# Reviewing a minibinder against a RidA family protein

The target is a RidA family protein from Alphaproteobacteria, and the sequence shown may be only one domain of it.

Target sequence: MPKAVLPRSIAPPSSRFAHGIVHSARARRLVISGQVGVAIDGSVAEGLQGQLEQIWDNIEAILQEAGMAVTDLIRITAYSAVPGGVSAYRSVRDRRLGGHLVAATYVEVAGLASPAFLVEIEAEAVCEEPDLAFLEYEGAGEAVPAIGAGSAIAAPRKP

Starting binder design: RDTIRVSELSPAEKEFVRHLAGIHEDYHAASRAAVPGYHSRPKTESAATAVAVHQREKASNLAEFFRQVGELSEEFSRKPGVSPEFLQRVHNNL

Computed backbone of the complex, before any changes:
Amino acid sequence: MPKAVLPRSIAPPSSRFAHGIVHSARARRLVISGQVGVAIDGSVAEGLQGQLEQIWDNIEAILQEAGMAVTDLIRITAYSAVPGGVSAYRSVRDRRLGGHLVAATYVEVAGLASPAFLVEIEAEAVCEEPDLAFLEYEGAGEAVPAIGAGSAIAAPRKP
Amino acid sequence: RDTIRVSELSPAEKEFVRHLAGIHEDYHAASRAAVPGYHSRPKTESAATAVAVHQREKASNLAEFFRQVGELSEEFSRKPGVSPEFLQRVHNNL
Repeated sequence: MPKAVLPRSIAPPSSRFAHGIVHSARARRLVISGQVGVAIDGSVAEGLQGQLEQIWDNIEAILQEAGMAVTDLIRITAYSAVPGGVSAYRSVRDRRLGGHLVAATYVEVAGLASPAFLVEIEAEAVCEEPDLAFLEYEGAGEAVPAIGAGSAIAAPRKP
Repeated sequence: RDTIRVSELSPAEKEFVRHLAGIHEDYHAASRAAVPGYHSRPKTESAATAVAVHQREKASNLAEFFRQVGELSEEFSRKPGVSPEFLQRVHNNL
């Protein structure tokens, strides 16, 4: 499992985040493109709070599609076009993470891709799970068992 | 780092790999079932409770995976054609 890195030799975190996250080199990694407060119907959620809630709904949906959860998040970076938006950002973050710590950055920016977007959050997740990528096949399906029906071996070679 | 060419394995070692792939598929199925739905969580439900349940289920699924691999490895360690070096290489990669 990924582990928080929290040295006692530096100032403790000023909010609910970890100074670093360490994980296995063999972890399956998901990189999440910056999310903005846009719903499935293309509508932009109203206000900073509404856009933050929609962003987290989007992040949770992306995680679920990848077979992951918020507990697999290791890093988030937030970009706010709203001066003083840090308290709303932290409130929604802390609630959605439910005590799970991530490496976190918040910055205020002059603007985002549209003036309608008040905040954007990008993220990274890792899942430390056993994989079979060390098994190298020369032909499709030779060693893929009739038991498990052929899809269990995701990667034939390591990069 | 250390890859195993399946075509070079003995028939018994290929059989081990086929069973290992089945155990791995079962782990993935259990892990997908344990992931909370992105819209299924009530607004009033504690996120801390949902996170704690998910972490316990993931740890349980991972422990079951390694338990099954250990049983498989023990069984196959007694079979002709299964080298101890092959089983160690599998263990080192998992």

Every structure and every outcome below is a structure prediction model's opinion of the interface, not something measured in a laboratory.

## Helix 1 and the start of helix 2

The first variant carried H24L, a change in the first half of the binder's helix 1. It scored level with the parent, the starting design, which stayed in place. The parent had no dependable predicted pose, so what H24 did beforehand could not be read. In the variant, L24 lay against the target's P130, D131, L132 and I153. Leucine is nonpolar and suits a surface containing proline, leucine and isoleucine, but that local fit was probably too little to lift the whole modelled interface.

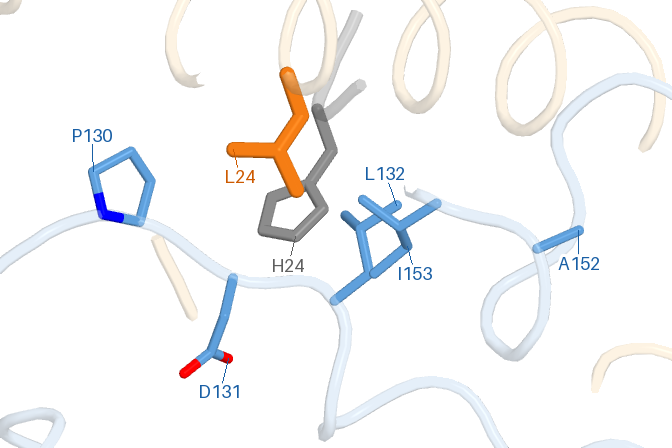
Close-up of H24L, with the old side chain gray, the new one orange and target residues P130, D131, L132, A152 and I153 blue. Here and below, any dashes link polar atoms that lie close in one sampled model; a bond that most other predictions lack is treated as absent in the text.

The next variant paired R1M, in the binder's leading loop, with A47T, near the start of helix 2. The calculation saw no real difference, and the parent was kept. Its contacts at both positions were still unreadable. In the variant, M1 sat against the target's R26, while T47 made a hydrogen bond to the backbone of R95. Threonine has a hydroxyl group that alanine lacks, which accounts for the new bond, though the bond seemingly counted for little.

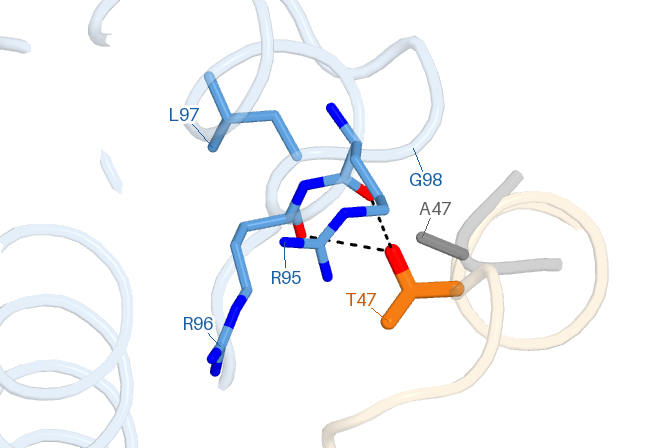
Close-up of A47T, with target residues R95, R96, L97 and G98.

K43A shortened a residue near the end of helix 1 and removed its positive charge. The variant ranked about even with the parent, which again stayed. Neither model gave a dependable placement of this residue on the target, so the contacts cannot explain the result. It says little about whether a lysine is useful here.

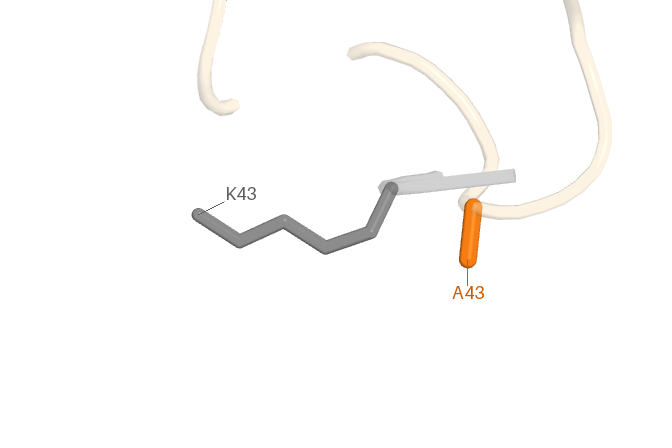
Close-up of K43A, the old binder laid onto the new pose, with no target residue close enough to be drawn.

H39F placed a phenylalanine further back along helix 1. The modelled interface improved greatly, and this variant became the new parent. No contact could be assigned to H39 beforehand; afterwards F39 rested against E60 and Q64 on a target helix. The likely benefit is the larger nonpolar, aromatic surface, which can cover the carbon portions of those two side chains. With a readable pose now in hand, later variants could be compared contact by contact.

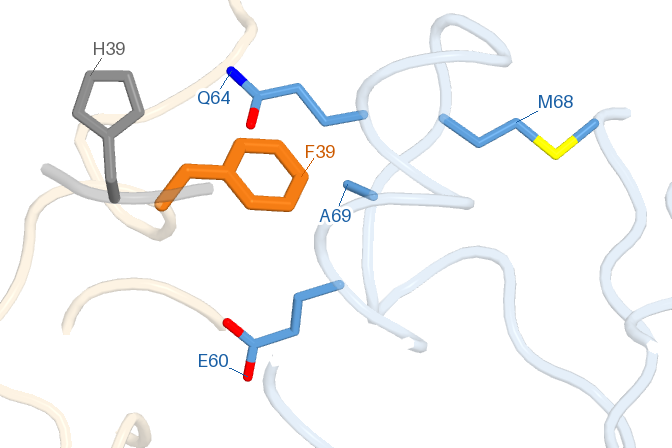
Close-up of H39F, with target residues E60, Q64, M68 and A69.

## The R157 edge, the E60 patch and the H100 side

Two changes in the first half of helix 1, G22E and D26E, were made together. The variant scored about the same as the parent and was not carried forward. In the parent, G22 made only slight contact with A146, I147 and R157, and D26 formed a salt bridge with R157. Neither glutamate held a steady contact with the target. Elsewhere F39 gained L63 and V51 lost G98. Since a salt bridge vanished at no clear cost, the R157 contact probably contributed little to the prediction.

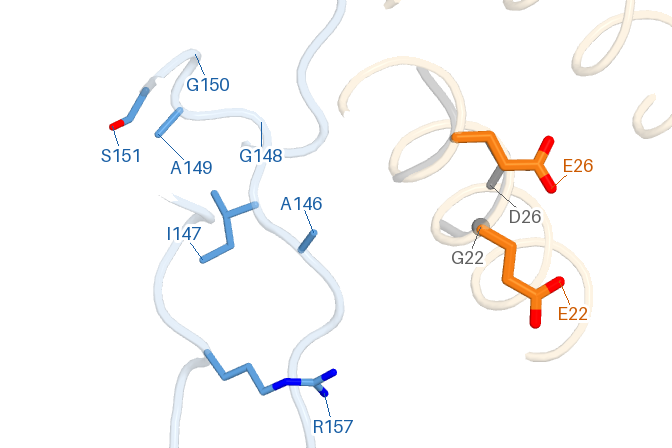
Close-up of D26E and G22E, with target residues A146, I147, G148, A149, G150, S151 and R157.

The next variant joined K43Y, near the end of helix 1, to L94P, in the binder's final loop. It ranked far below the parent, which was retained. K43 had formed a salt bridge with E60 and a hydrogen bond from its own backbone to R95, and had lain along R96 despite the like charges. L94 had touched F134. In the variant, neither position had a dependable placement. Tyrosine cannot replace lysine's positive charge opposite E60, and proline offers less nonpolar surface than leucine; either could have contributed, but the pair does not show which mattered.

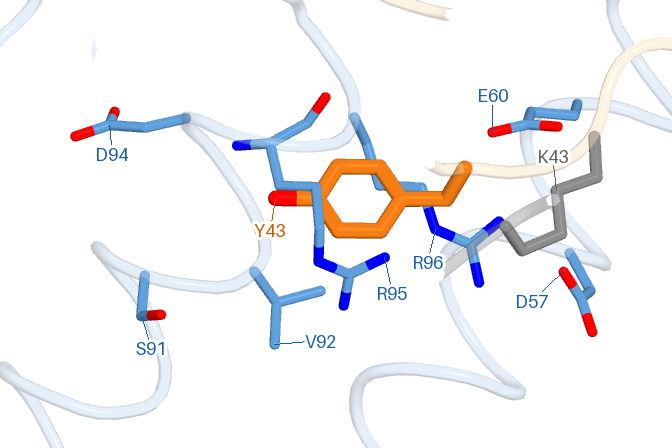
Close-up of K43Y, the variant laid onto the earlier design's pose, with target residues D57, E60, S91, V92, D94, R95 and R96.

Q55H and E64V both fell in helix 2. The calculation disfavored this variant, and the parent stayed. Q55 had touched T71 and hydrogen-bonded to H100; H55 kept T71 and reached M1, but lost H100. Residue 64 had no steady target contact before or after. Helix 1 also shifted: Y38 gave up its hydrogen bonds to E60 and to the backbone of R96, while Y38 and F39 gained A69 and V35 gained G67. The lost polar contact with H100 is one plausible reason for the drop, although the changes were not separated.

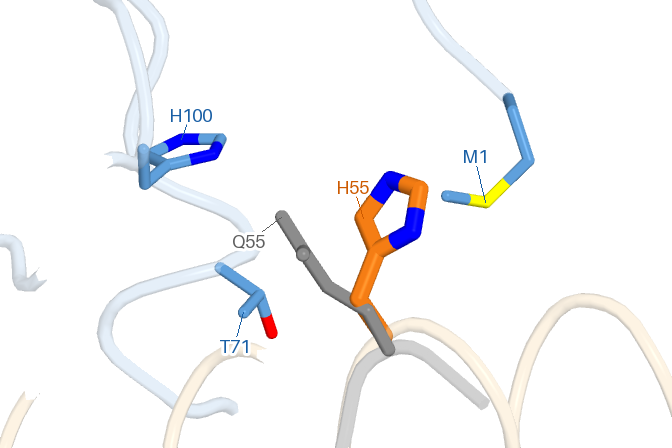
Close-up of Q55H, with target residues M1, T71 and H100.

## Outer helix 2, the R157 edge and the closing loop

G70A added a single methyl group in helix 2. The variant came out level with the parent, so nothing was carried forward. Neither G70 nor A70 held a steady contact with the target. That fits the lack of effect: a small change away from the modelled interface had little to act on.

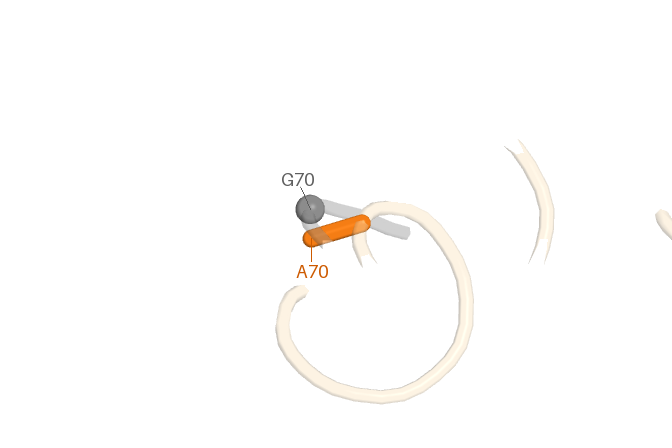
Close-up of G70A, with no target residue close enough to be drawn.

D26E was then tried with Q68R, a change in helix 2. This variant also scored about the same, and the parent remained. D26 again lost its salt bridge with R157, and Q68's slight contact with that arginine disappeared. Away from the changes, S7 lost its hydrogen bond to E138. An arginine at 68 would carry the same charge as R157, so it was an unlikely partner, but the level score again suggests that contacts at this edge carried little weight.

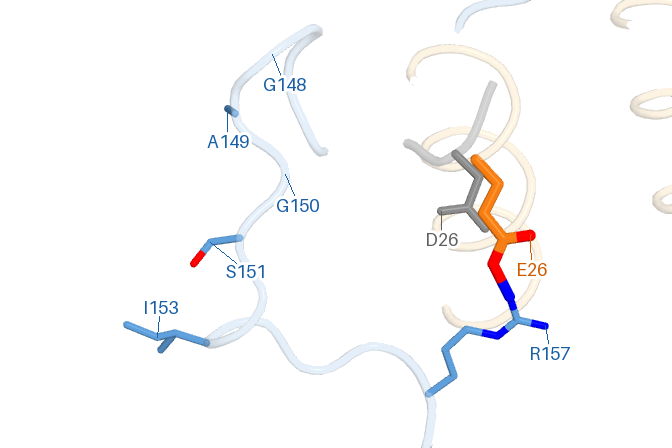
Close-up of D26E, with target residues G148, A149, G150, S151, I153 and R157.

The next pair was P42K, near the end of helix 1, and L94I, in the closing loop. This variant scored above the parent and replaced it. P42 had no steady target contact, whereas K42 lay against E60 and formed a salt bridge with it, though close to the like-charged R96. I94 kept the contact with F134 that L94 had made. V35 gained G67 and M68, and Y38 exchanged its bonds to E60 and the backbone of R96 for contact with A69. Opposite charges at K42 and E60 are a likely source of the gain, but L94I changed alongside, so the credit remains shared.

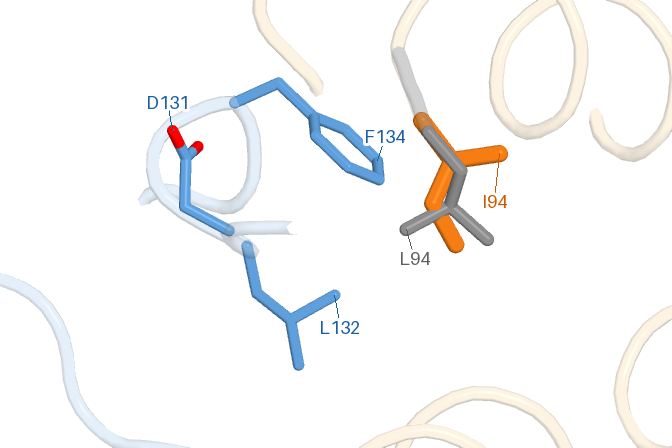
Close-up of L94I, with target residues D131, L132 and F134.

## Around E129, P130 and F134

T3Y, in the leading loop, was combined with H28N, midway along helix 1. The modelled interface deteriorated badly, and the parent was kept. T3 had touched F134; Y3 reached A133, F134 and E136. H28 had rested against E129, but N28 had no steady contact. V35 also lost G67 and M68, and K42 no longer lay along E60, while new contacts formed at A146 and L63. The wider reach of Y3 evidently did not make up for the rest. Asparagine's smaller side chain may explain the loss at E129, but not necessarily the size of the drop.

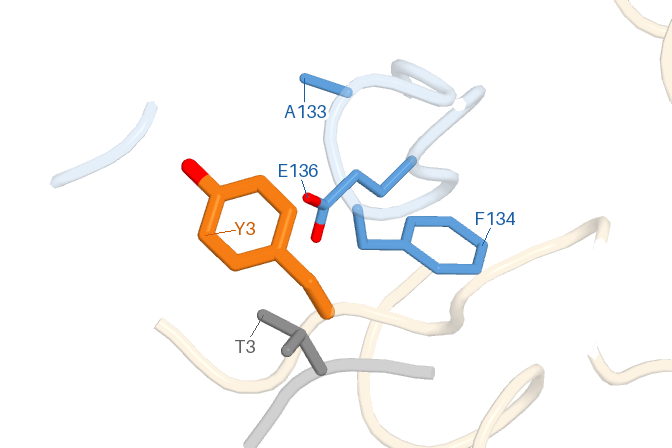
Close-up of T3Y, with target residues A133, F134 and E136.

S31R, in the middle of helix 1, was made alone. The variant ranked below the parent and was set aside. S31 had made only slight contact with E129, while R31 formed salt bridges with D72 and E129. Nearby, H28 gained a hydrogen bond to E129 and K58 one to the backbone of T71. Against that, V35 lost M68, A48 lost G98 and H54 lost its hydrogen bond to T71. The charge match at R31 looked favorable, so the contacts do not clearly explain the lower rank; the losses nearby may have outweighed it.

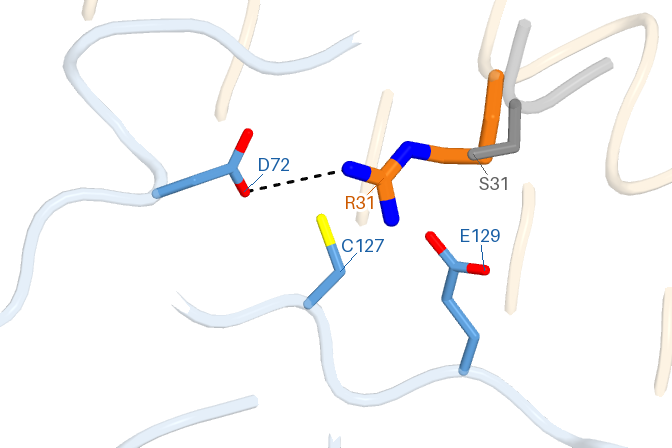
Close-up of S31R, with target residues D72, C127 and E129.

D26G removed the side chain at position 26 altogether. The calculation rated the variant about equal to the parent, which stayed. In this parent, D26 had made a hydrogen bond to the backbone of G150. Glycine has no side chain to do so, and G26 only grazed S151, I153 and A154. The missing bond apparently mattered little to the predicted interaction.

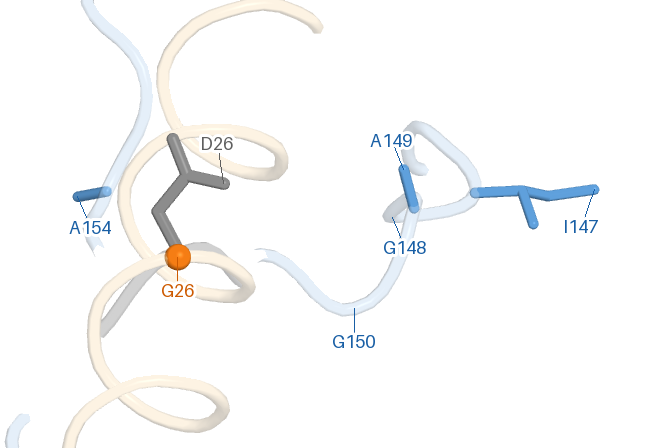
Close-up of D26G, with target residues I147, G148, A149, G150 and A154.

H24F put an aromatic ring at position 24 of helix 1. The variant scored below the parent and was not kept. H24 had made a hydrogen bond to the backbone of P130 and touched L132. F24 covered P130, D131 and L132, but the binder's pose shifted. H28 gained a hydrogen bond to the backbone of P130, while Y27 lost E129, H54 lost T71 and L62 lost P130. Phenylalanine is nonpolar and cannot supply histidine's hydrogen bond, so its extra surface probably came at the expense of a better-fitting arrangement.

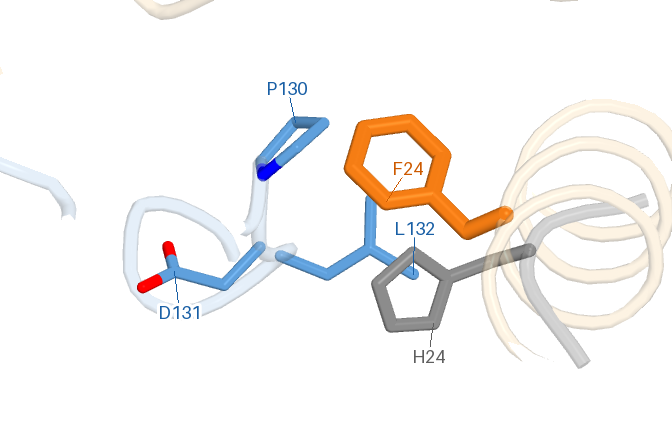
Close-up of H24F, with target residues P130, D131 and L132.

## Helix 1 beside the G67 loop

V35I and A47V each enlarged a nonpolar side chain, one in helix 1 and one in helix 2. The variant held level with the parent, without replacing it. I35 kept the valine's contacts with G67 and M68. V47 settled against R96 and G98, where A47 had made only slight contact with R95, R96 and G98. Y38 lost V70 and F39 lost E60. The added bulk seems to have brought no net advantage, perhaps because gains at 47 were offset elsewhere.

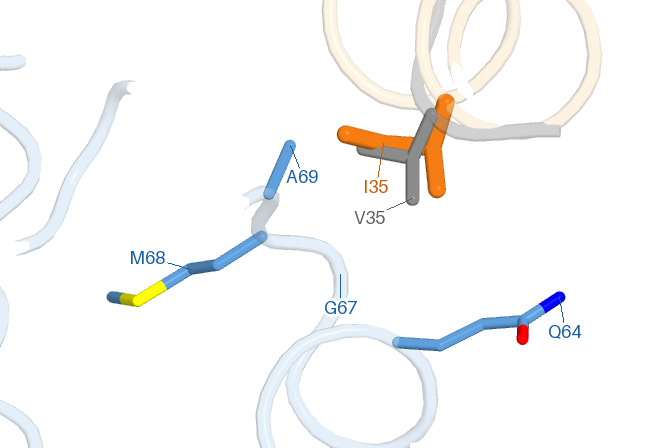
Close-up of V35I, with target residues Q64, G67, M68 and A69.

S31R was also tried together with P36A, one helical turn or so further along helix 1. This variant was favored over the parent and took its place. R31 now formed a salt bridge with E129 and a hydrogen bond to the backbone of G67, despite sitting near the like-charged R28. Residue 36 had no steady target contact in either form. Y38 gained a hydrogen bond to E60 and K58 one to the backbone of T71, while V51 lost H100. S31R alone had scored below this same parent, so adding P36A made the difference alongside R31. Proline tends to disrupt helices and alanine suits them, so the likely help was indirect, through the shape of helix 1.

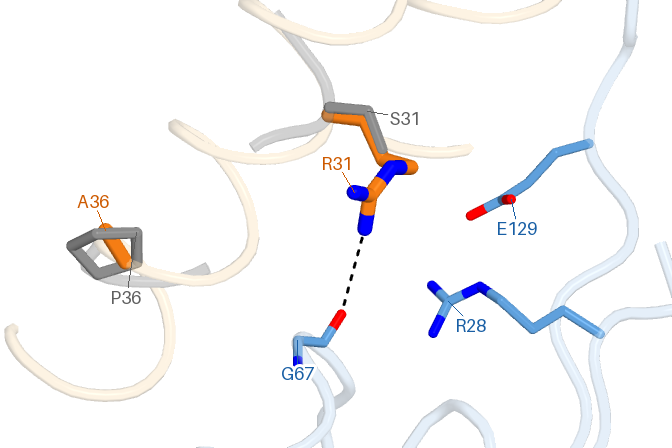
Close-up of S31R and P36A, with target residues R28, G67 and E129.

The overall best design was this one, carrying H39F, P42K, L94I, S31R and P36A. It ranked far above the starting design, with a confident predicted interface.

Final binder design: RDTIRVSELSPAEKEFVRHLAGIHEDYHAARRAAVAGYFSRKKTESAATAVAVHQREKASNLAEFFRQVGELSEEFSRKPGVSPEFLQRVHNNI

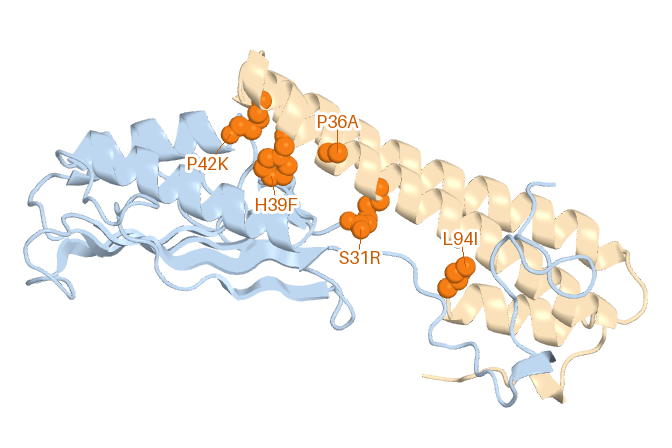
The whole final complex, with the target pale blue, the binder pale orange and the side chains that differ from the start shown as orange spheres.

## What this target wants from a binder

The predictions favor a helix 1 that combines nonpolar and charged contacts. Position 39 had the clearest single effect: phenylalanine, resting on E60, Q64 and A69 in the final model, was strongly preferred to histidine. Valine at 35 suited G67 and M68, and isoleucine there, tried with A47V, brought no gain. Lysine at 42 matched E60's negative charge, though its benefit was never separated from L94I. Arginine at 31 matched E129, but was favored only when alanine replaced the proline at 36.

Near P130, histidine at 24 is the safer choice: phenylalanine scored lower, and leucine was neutral only in a model without a dependable pose. Histidine at 28 touched E129, and its loss accompanied a large drop, with T3Y also present. In helix 2, glutamine at 55 is worth keeping for H100 and T71, with some doubt because Q55H came with E64V.

The binder's two ends both met F134. In the final model, I4 and V6 formed backbone-to-backbone hydrogen bonds there and at E136, R1 paired with D131, and I94 supplied a nonpolar contact. Leucine at 94 also touched F134; proline is best avoided, although its poor result was shared with K43Y.

Position 26 is a poor place to spend effort, since neither glutamate nor glycine changed the ranking appreciably. More broadly, the calculations warn against judging a change by its new contacts alone: S31R, H24F and T3Y all gained local contacts in variants that ranked lower. A side chain should match its neighbours on the target while leaving the rest of the modelled interface in place.